Substitutions in a minibinder against ribosomal protein bL9

An aspartate, set in a loop between a phenylalanine and a leucine, marks this site on the large ribosomal subunit protein bL9 of Mycoplasmopsis pulmonis. A helical 94-residue minibinder covers the loop and the helices nearby. All structures and changes in binding described here are computational predictions, not measurements.

Target sequence: MKLILIKDCPSGKANTIVEVSDGYAKNFLIPRKFAIAYTEENAKKLKQKLEQEKLDFSLKTKEFLELKEKLEKLKLTFKLKASLDKNHKLETHHSISAKKLLERLHELGFDLPKHSIEKVHLNLIGINHVNVKLFDKIVAKLTVVIEADV

Starting binder: VSLRELVENAVQAFTFALLRGGEKAEESYRYRREYLEESEPKLPPREQRLLRRFMRKFREYFREGMRAESEEERFRLIEELKREAEEVLREAEQ

A model of the two together, with the target as the first chain:
Amino acid sequence: MKLILIKDCPSGKANTIVEVSDGYAKNFLIPRKFAIAYTEENAKKLKQKLEQEKLDFSLKTKEFLELKEKLEKLKLTFKLKASLDKNHKLETHHSISAKKLLERLHELGFDLPKHSIEKVHLNLIGINHVNVKLFDKIVAKLTVVIEADV
Amino acid sequence: VSLRELVENAVQAFTFALLRGGEKAEESYRYRREYLEESEPKLPPREQRLLRRFMRKFREYFREGMRAESEEERFRLIEELKREAEEVLREAEQ
């Protein structure tokens, strides 16, 4: 029996056409909504869906490349309280977290998901760089400047 | 904050909101709308009128984007808002 898979399963990948036994199709895959029966109409709809998804992916890629360029021009500045240690070197008392970075970015119009920046604790005075995951393989290098507040 | 920063940041927020969709989109939109409303009185009168014009399109296009049935329509609305932003900023320089 020829099927169009809706979900990944041992018989194949989602959005592919497979042939399986009639019993397996009718008693397991179709009732559990892992697949639908192959028809020319369903195959045409699948082709149209896949073409639309490719277009959507291309348009998203374009938008996120533009946003990457804007993000890479940013210089986010934070002040951390610092004091001298035993060796007369500046030591910060706190750190800048991924959450704090995301909050600042949200204020600037970059409303990113929580997992866009991996867990970090920035405490080094001067220039720091953080990776921001945008879409697919698109990653922006964010510049964070930490200043001492003595 | 300048009119340019306000308008450009709003386009970025709009883009993210429409690409996310759902309840997160409404939250992002509300935050940005309120930020723009709060910032408007701090601008010169001519720029206030330009920002209000931009904000009308911002609201209109967001409502259309939330009703949109396809990603292509959402991308079209993003491009239309970018064009309105460019027009508003161009007029501000005159």

Binder helix 1 crosses the target's G109–F110–D111–L112 loop and its helical residues F64 and L67. Helix 2 meets target H106, E107 and D111, while helix 4 follows the target helix from Q52 to E66. Substitutions always refer to the binder, and each variant is compared with the parent, the leading design at that point.

F16L+E71M is predicted to bind more tightly. In helix 1, the smaller leucine still touches target F64, F110, D111 and L112, though not L67 in this model. In helix 4, methionine replaces glutamate against target D56, which may relieve repulsion between acids. Binder Q12 also trades its hydrogen bond with the target L108 backbone for one with K70. Neither substitution is tested alone, and both enter the parent.

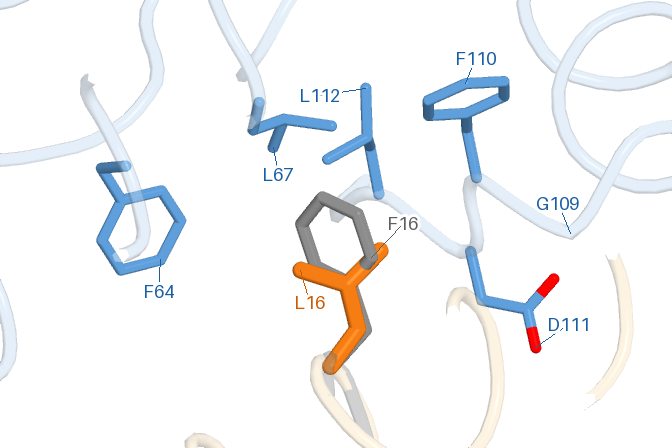
F16L, with the old side chain in gray, the new one in orange, and target residues including F64, L67 and F110 in blue. The close-ups each come from a single predicted structure, whose polar contacts are dashed; the description keeps to bonds found in a majority of the models.

A13I gives a large predicted loss. The parent's alanine, in helix 1, rests against target G109 and shares a backbone hydrogen bond with it, whereas the variant cannot be placed reliably on the target. Isoleucine branches right beside the backbone and may crowd so close an approach.

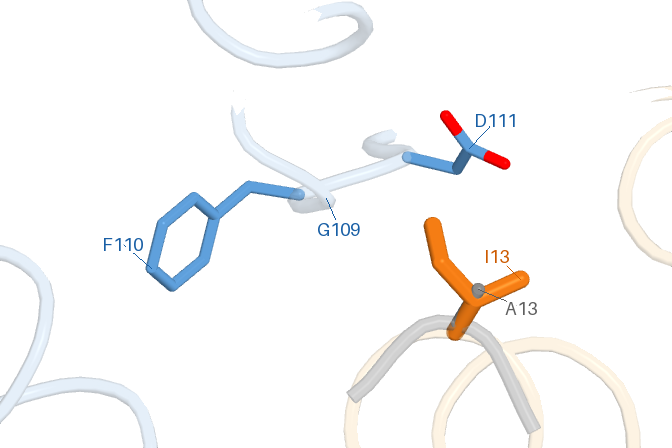
A13I beside target G109, F110 and D111.

S28H is predicted to diminish binding greatly. This helix 2 serine donates a hydrogen bond to target D111, and histidine merely leans against the aspartate. Binder R32 gains a salt bridge to D111, but binder A13 loses its packing with target G109. A small hydroxyl probably fits here where a ring does not.

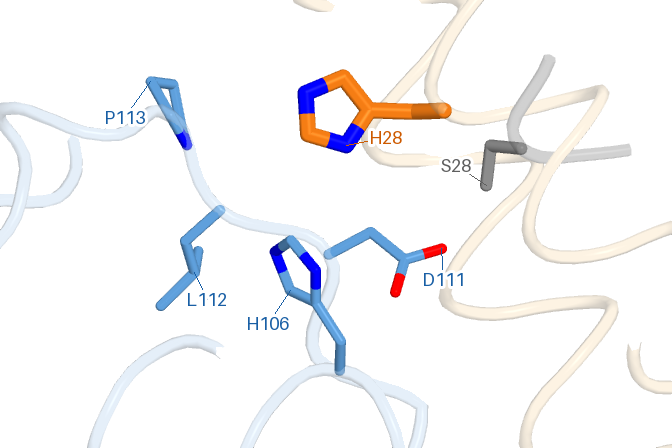
S28H near target H106, D111 and P113.

A13M is predicted to boost binding and is carried forward. Methionine keeps both the backbone hydrogen bond and the packing with target G109, so the contacts do not explain the gain. Unlike isoleucine, it is unbranched and flexible, and may be able to turn its bulk away from the loop.

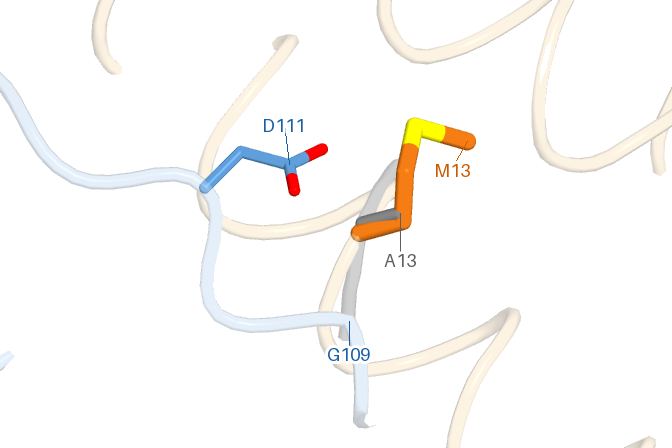
A13M beside target G109 and D111.

N9G+R20Y+F75L leaves predicted binding about the same, and the parent stands. In helix 1, glycine gives up most of the asparagine's contact with target L108. Tyrosine drops the arginine's hydrogen bond to the target D111 backbone, instead bonding to the L134 backbone and lying against F64, L112 and P113. In helix 4, leucine retains target L59 and E63 but no longer reaches K60.

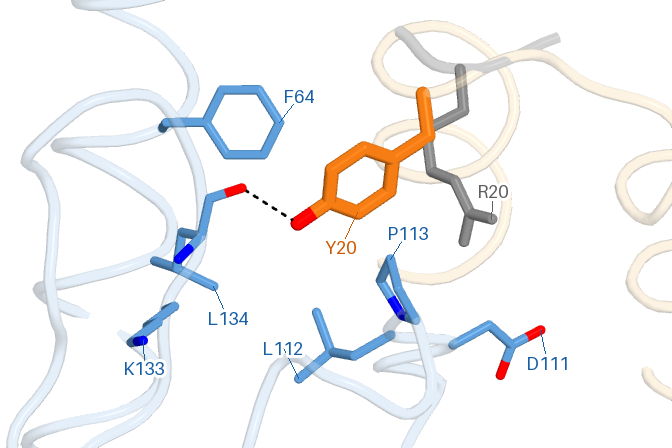
R20Y among target F64, D111, P113 and L134.

N9G+Y31R likewise makes little predicted difference and is not kept. Glycine again only grazes target L108 and G109. The helix 2 tyrosine rests on target H106, while its arginine replacement finds no lasting partner, suggesting that this ring contact is dispensable.

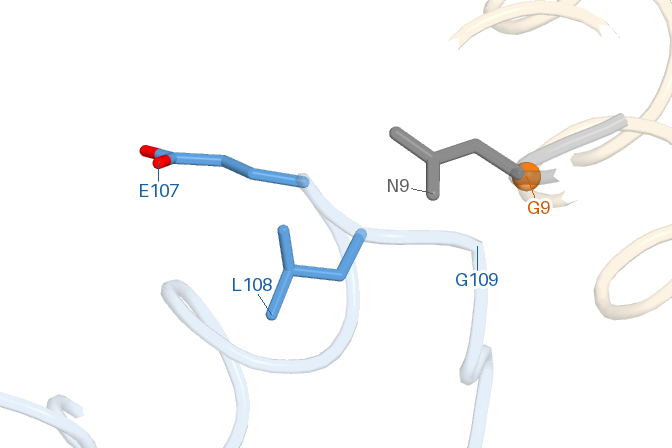
N9G near target E107, L108 and G109.

R20Y alone is predicted to bind more weakly. Tyrosine again reaches target F64, P113 and the L134 backbone at the expense of the hydrogen bond to D111. Binder L16 also loses target F64, and binder L19 loses target K60, so the ring may displace useful packing by its neighbors. These losses also occur in the triple variant, and the contacts leave unclear why that one holds level.

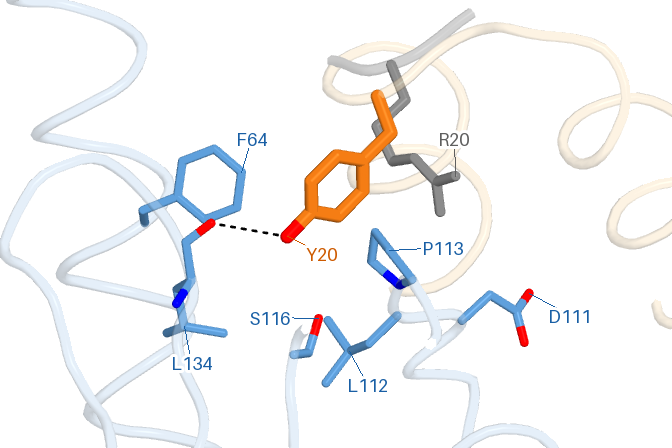
R20Y alone, with target F64, D111, P113 and L134.

R32Y+E72Y+K82Y brings a large predicted loss, with no dependable bound model. In the parent, R32 of helix 2 hydrogen-bonds to the backbone of target H106 and E107. In helix 4, E72 hydrogen-bonds to target Q52, and K82 forms salt bridges with target E63 and E66. Uncharged rings would be poor replacements for these polar links, although the loss cannot be assigned to any one substitution.

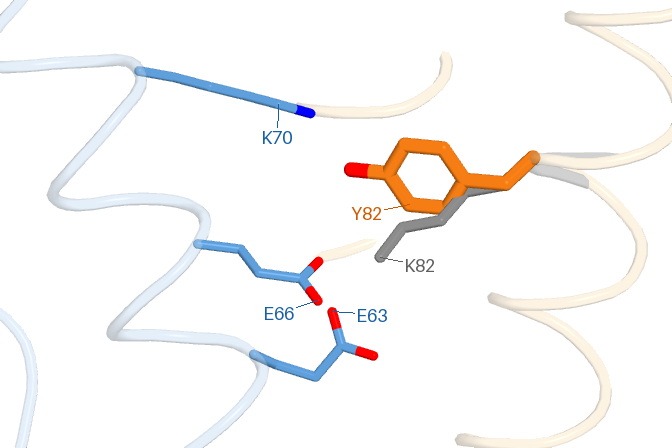
K82Y near target E63, E66 and K70, with the variant laid onto the parent's pose.

Y31R+F75L is predicted to bind about as well as the parent, which is retained. Arginine again lets go of target H106, and leucine keeps L59 and E63 without K60. Binder M71 now touches target L59, perhaps compensating for the smaller side chain at 75. Binder E79 loses its unfavorable proximity to target E63, but binder K82 loses its salt bridge to that residue.

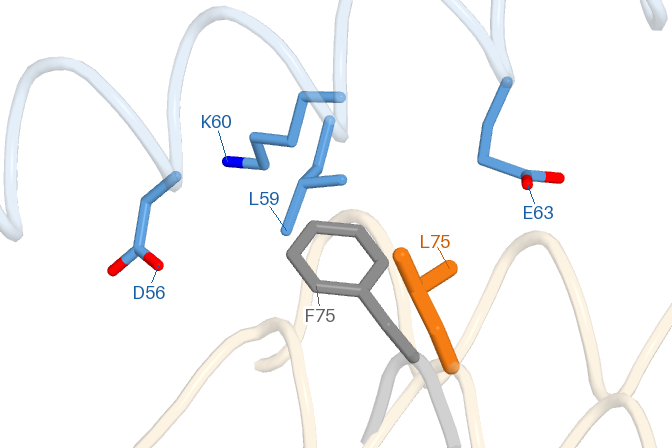
F75L facing target D56, L59, K60 and E63.

Y31R+E72R is predicted to bind far more weakly. R31 does contact target H106 this time, but R72 only brushes target Q52 and L55, without the glutamate's hydrogen bond. Helix 1 also shifts along the loop, and binder M13 loses its backbone bond to target G109. Because Y31R is tolerated in other pairings, the charge reversal at 72 is the likelier cause, though it is not isolated.

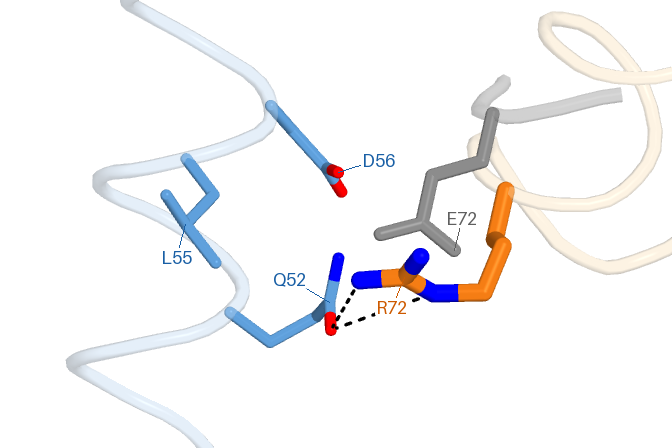
E72R near target Q52, L55 and D56.

R20V+S28Y produces a large predicted loss and no trustworthy placement on the target. The parent holds target D111 through its backbone, using R20, and through a hydrogen bond from S28. Valine cannot replace the arginine's bond, and tyrosine is probably too bulky at 28, as histidine appears to be. Either or both could be responsible.

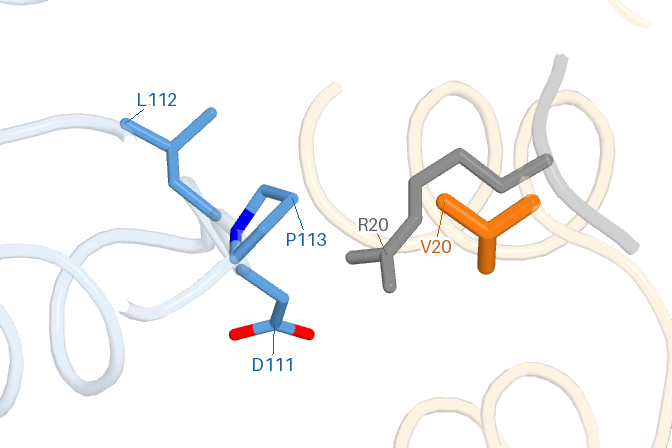
R20V near target D111, L112 and P113, with the variant laid onto the parent's pose.

N9G alone is predicted to diminish binding. Contact with target L108 fades, and binder S28 loses its packing against target D111. Glycine may also loosen helix 1. The cost seems to depend on context, since both earlier variants containing N9G hold level.

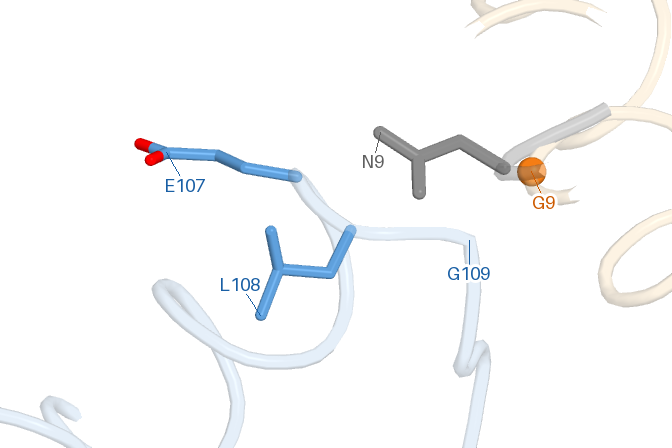
N9G alone, beside target E107, L108 and G109.

L19N+R32H+E72M gives a large predicted loss, and its binding geometry is uncertain. Polar asparagine replaces a helix 1 leucine that nestles against target K60 and F64. Histidine is probably too short to repeat the arginine's bonds to the target H106 and E107 backbone, and methionine lacks the carboxylate that engages target Q52. Their separate effects are unknown.

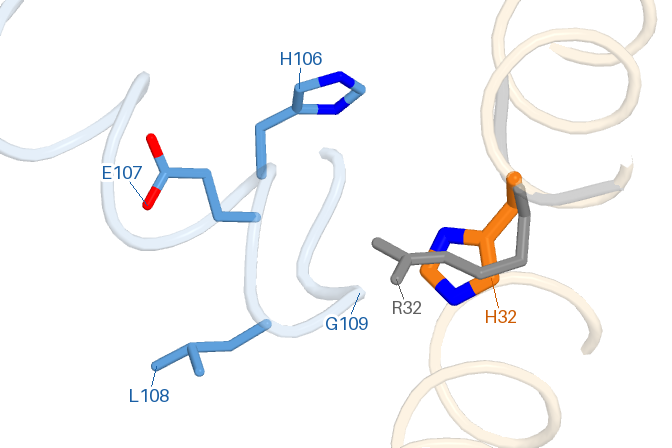
R32H near target H106, E107 and L108, with the variant laid onto the parent's pose.

L3F+Q12I+E64R yields a predicted gain and becomes the parent. Binder positions 3 (helix 1) and 64 (helix 3) have no persistent target contact before or after. In helix 1, I12 keeps the glutamine's contacts with target K70, G109 and F110 and adds L67, while binder F75 gains target D56. A nonpolar side chain plausibly suits the patch formed by target L67 and F110, but indirect help from the other substitutions cannot be excluded.

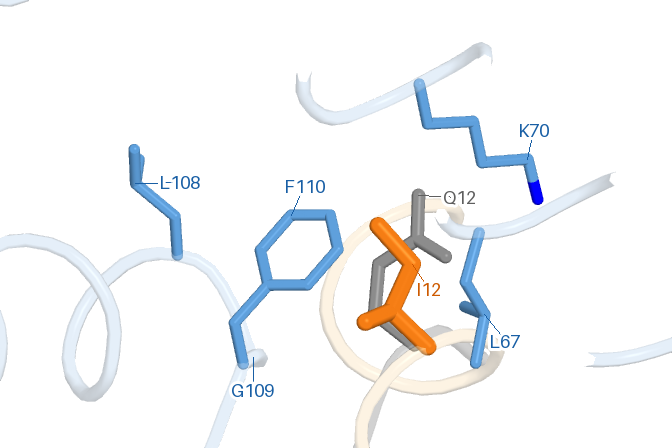
Q12I among target L67, K70, G109 and F110.

L16Y is predicted to bind more weakly. The parent's leucine now contacts target F64, L67, F110 and L112. Tyrosine keeps F64 and L112 but exchanges L67 and F110 for D111 and P113, and binder I12 also loses target L67. The larger, hydroxyl-bearing ring seems to fit this hydrophobic patch less well.

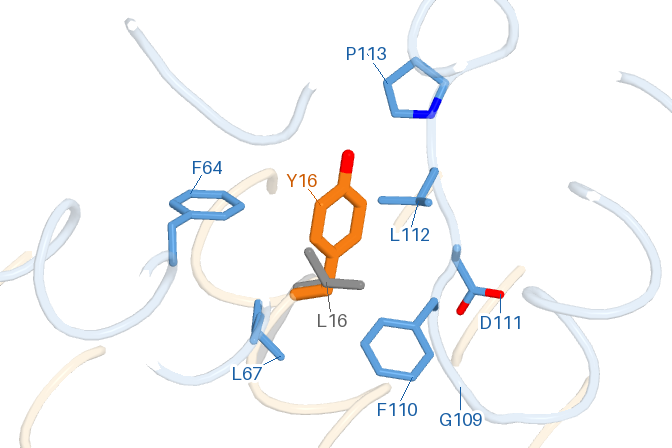
L16Y among target F64, L67, F110, L112 and P113.

The best design overall carries L3F+Q12I+A13M+F16L+E64R+E71M. It is predicted to bind far more tightly than the starting binder, and its interface is modelled with confidence.

Final binder: VSFRELVENAVIMFTLALLRGGEKAEESYRYRREYLEESEPKLPPREQRLLRRFMRKFREYFRRGMRAESMEERFRLIEELKREAEEVLREAEQ

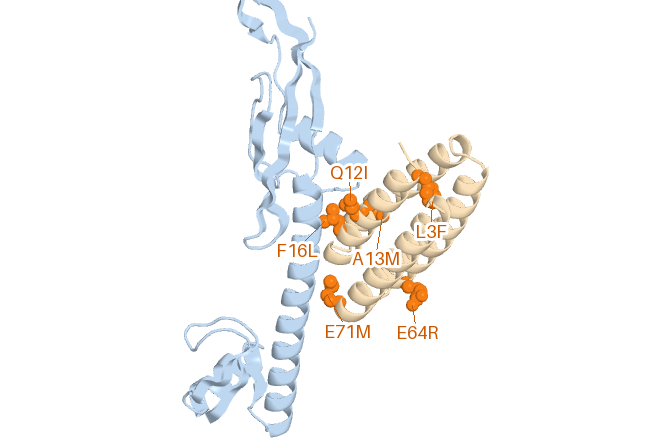
The final complex, with the target in pale blue, the binder in pale orange and side chains that differ from the start as orange spheres.

The predictions favor a nonpolar face on binder helix 1, with I12, L16 and L19 covering target F64, L67, F110 and L112. At binder position 13, where the backbone bonds to target G109, they favor unbranched methionine over alanine, and both over isoleucine. Around this core, they favor retaining the binder's N9 against target L108, its long R20 and small S28 as donors to target D111, and its R32 against the backbone of target H106 and E107.

On helix 4, the favored design sets neutral M71 by target D56 and positive K82 by target E63 and E66, and keeps E72, although evidence for these positions and for R32 comes only from combined substitutions. Binder positions 31 and 75 appear more permissive. The predictions argue against β-branching at binder position 13, rings at 28, tyrosine at 16, and N9G or R20Y on its own.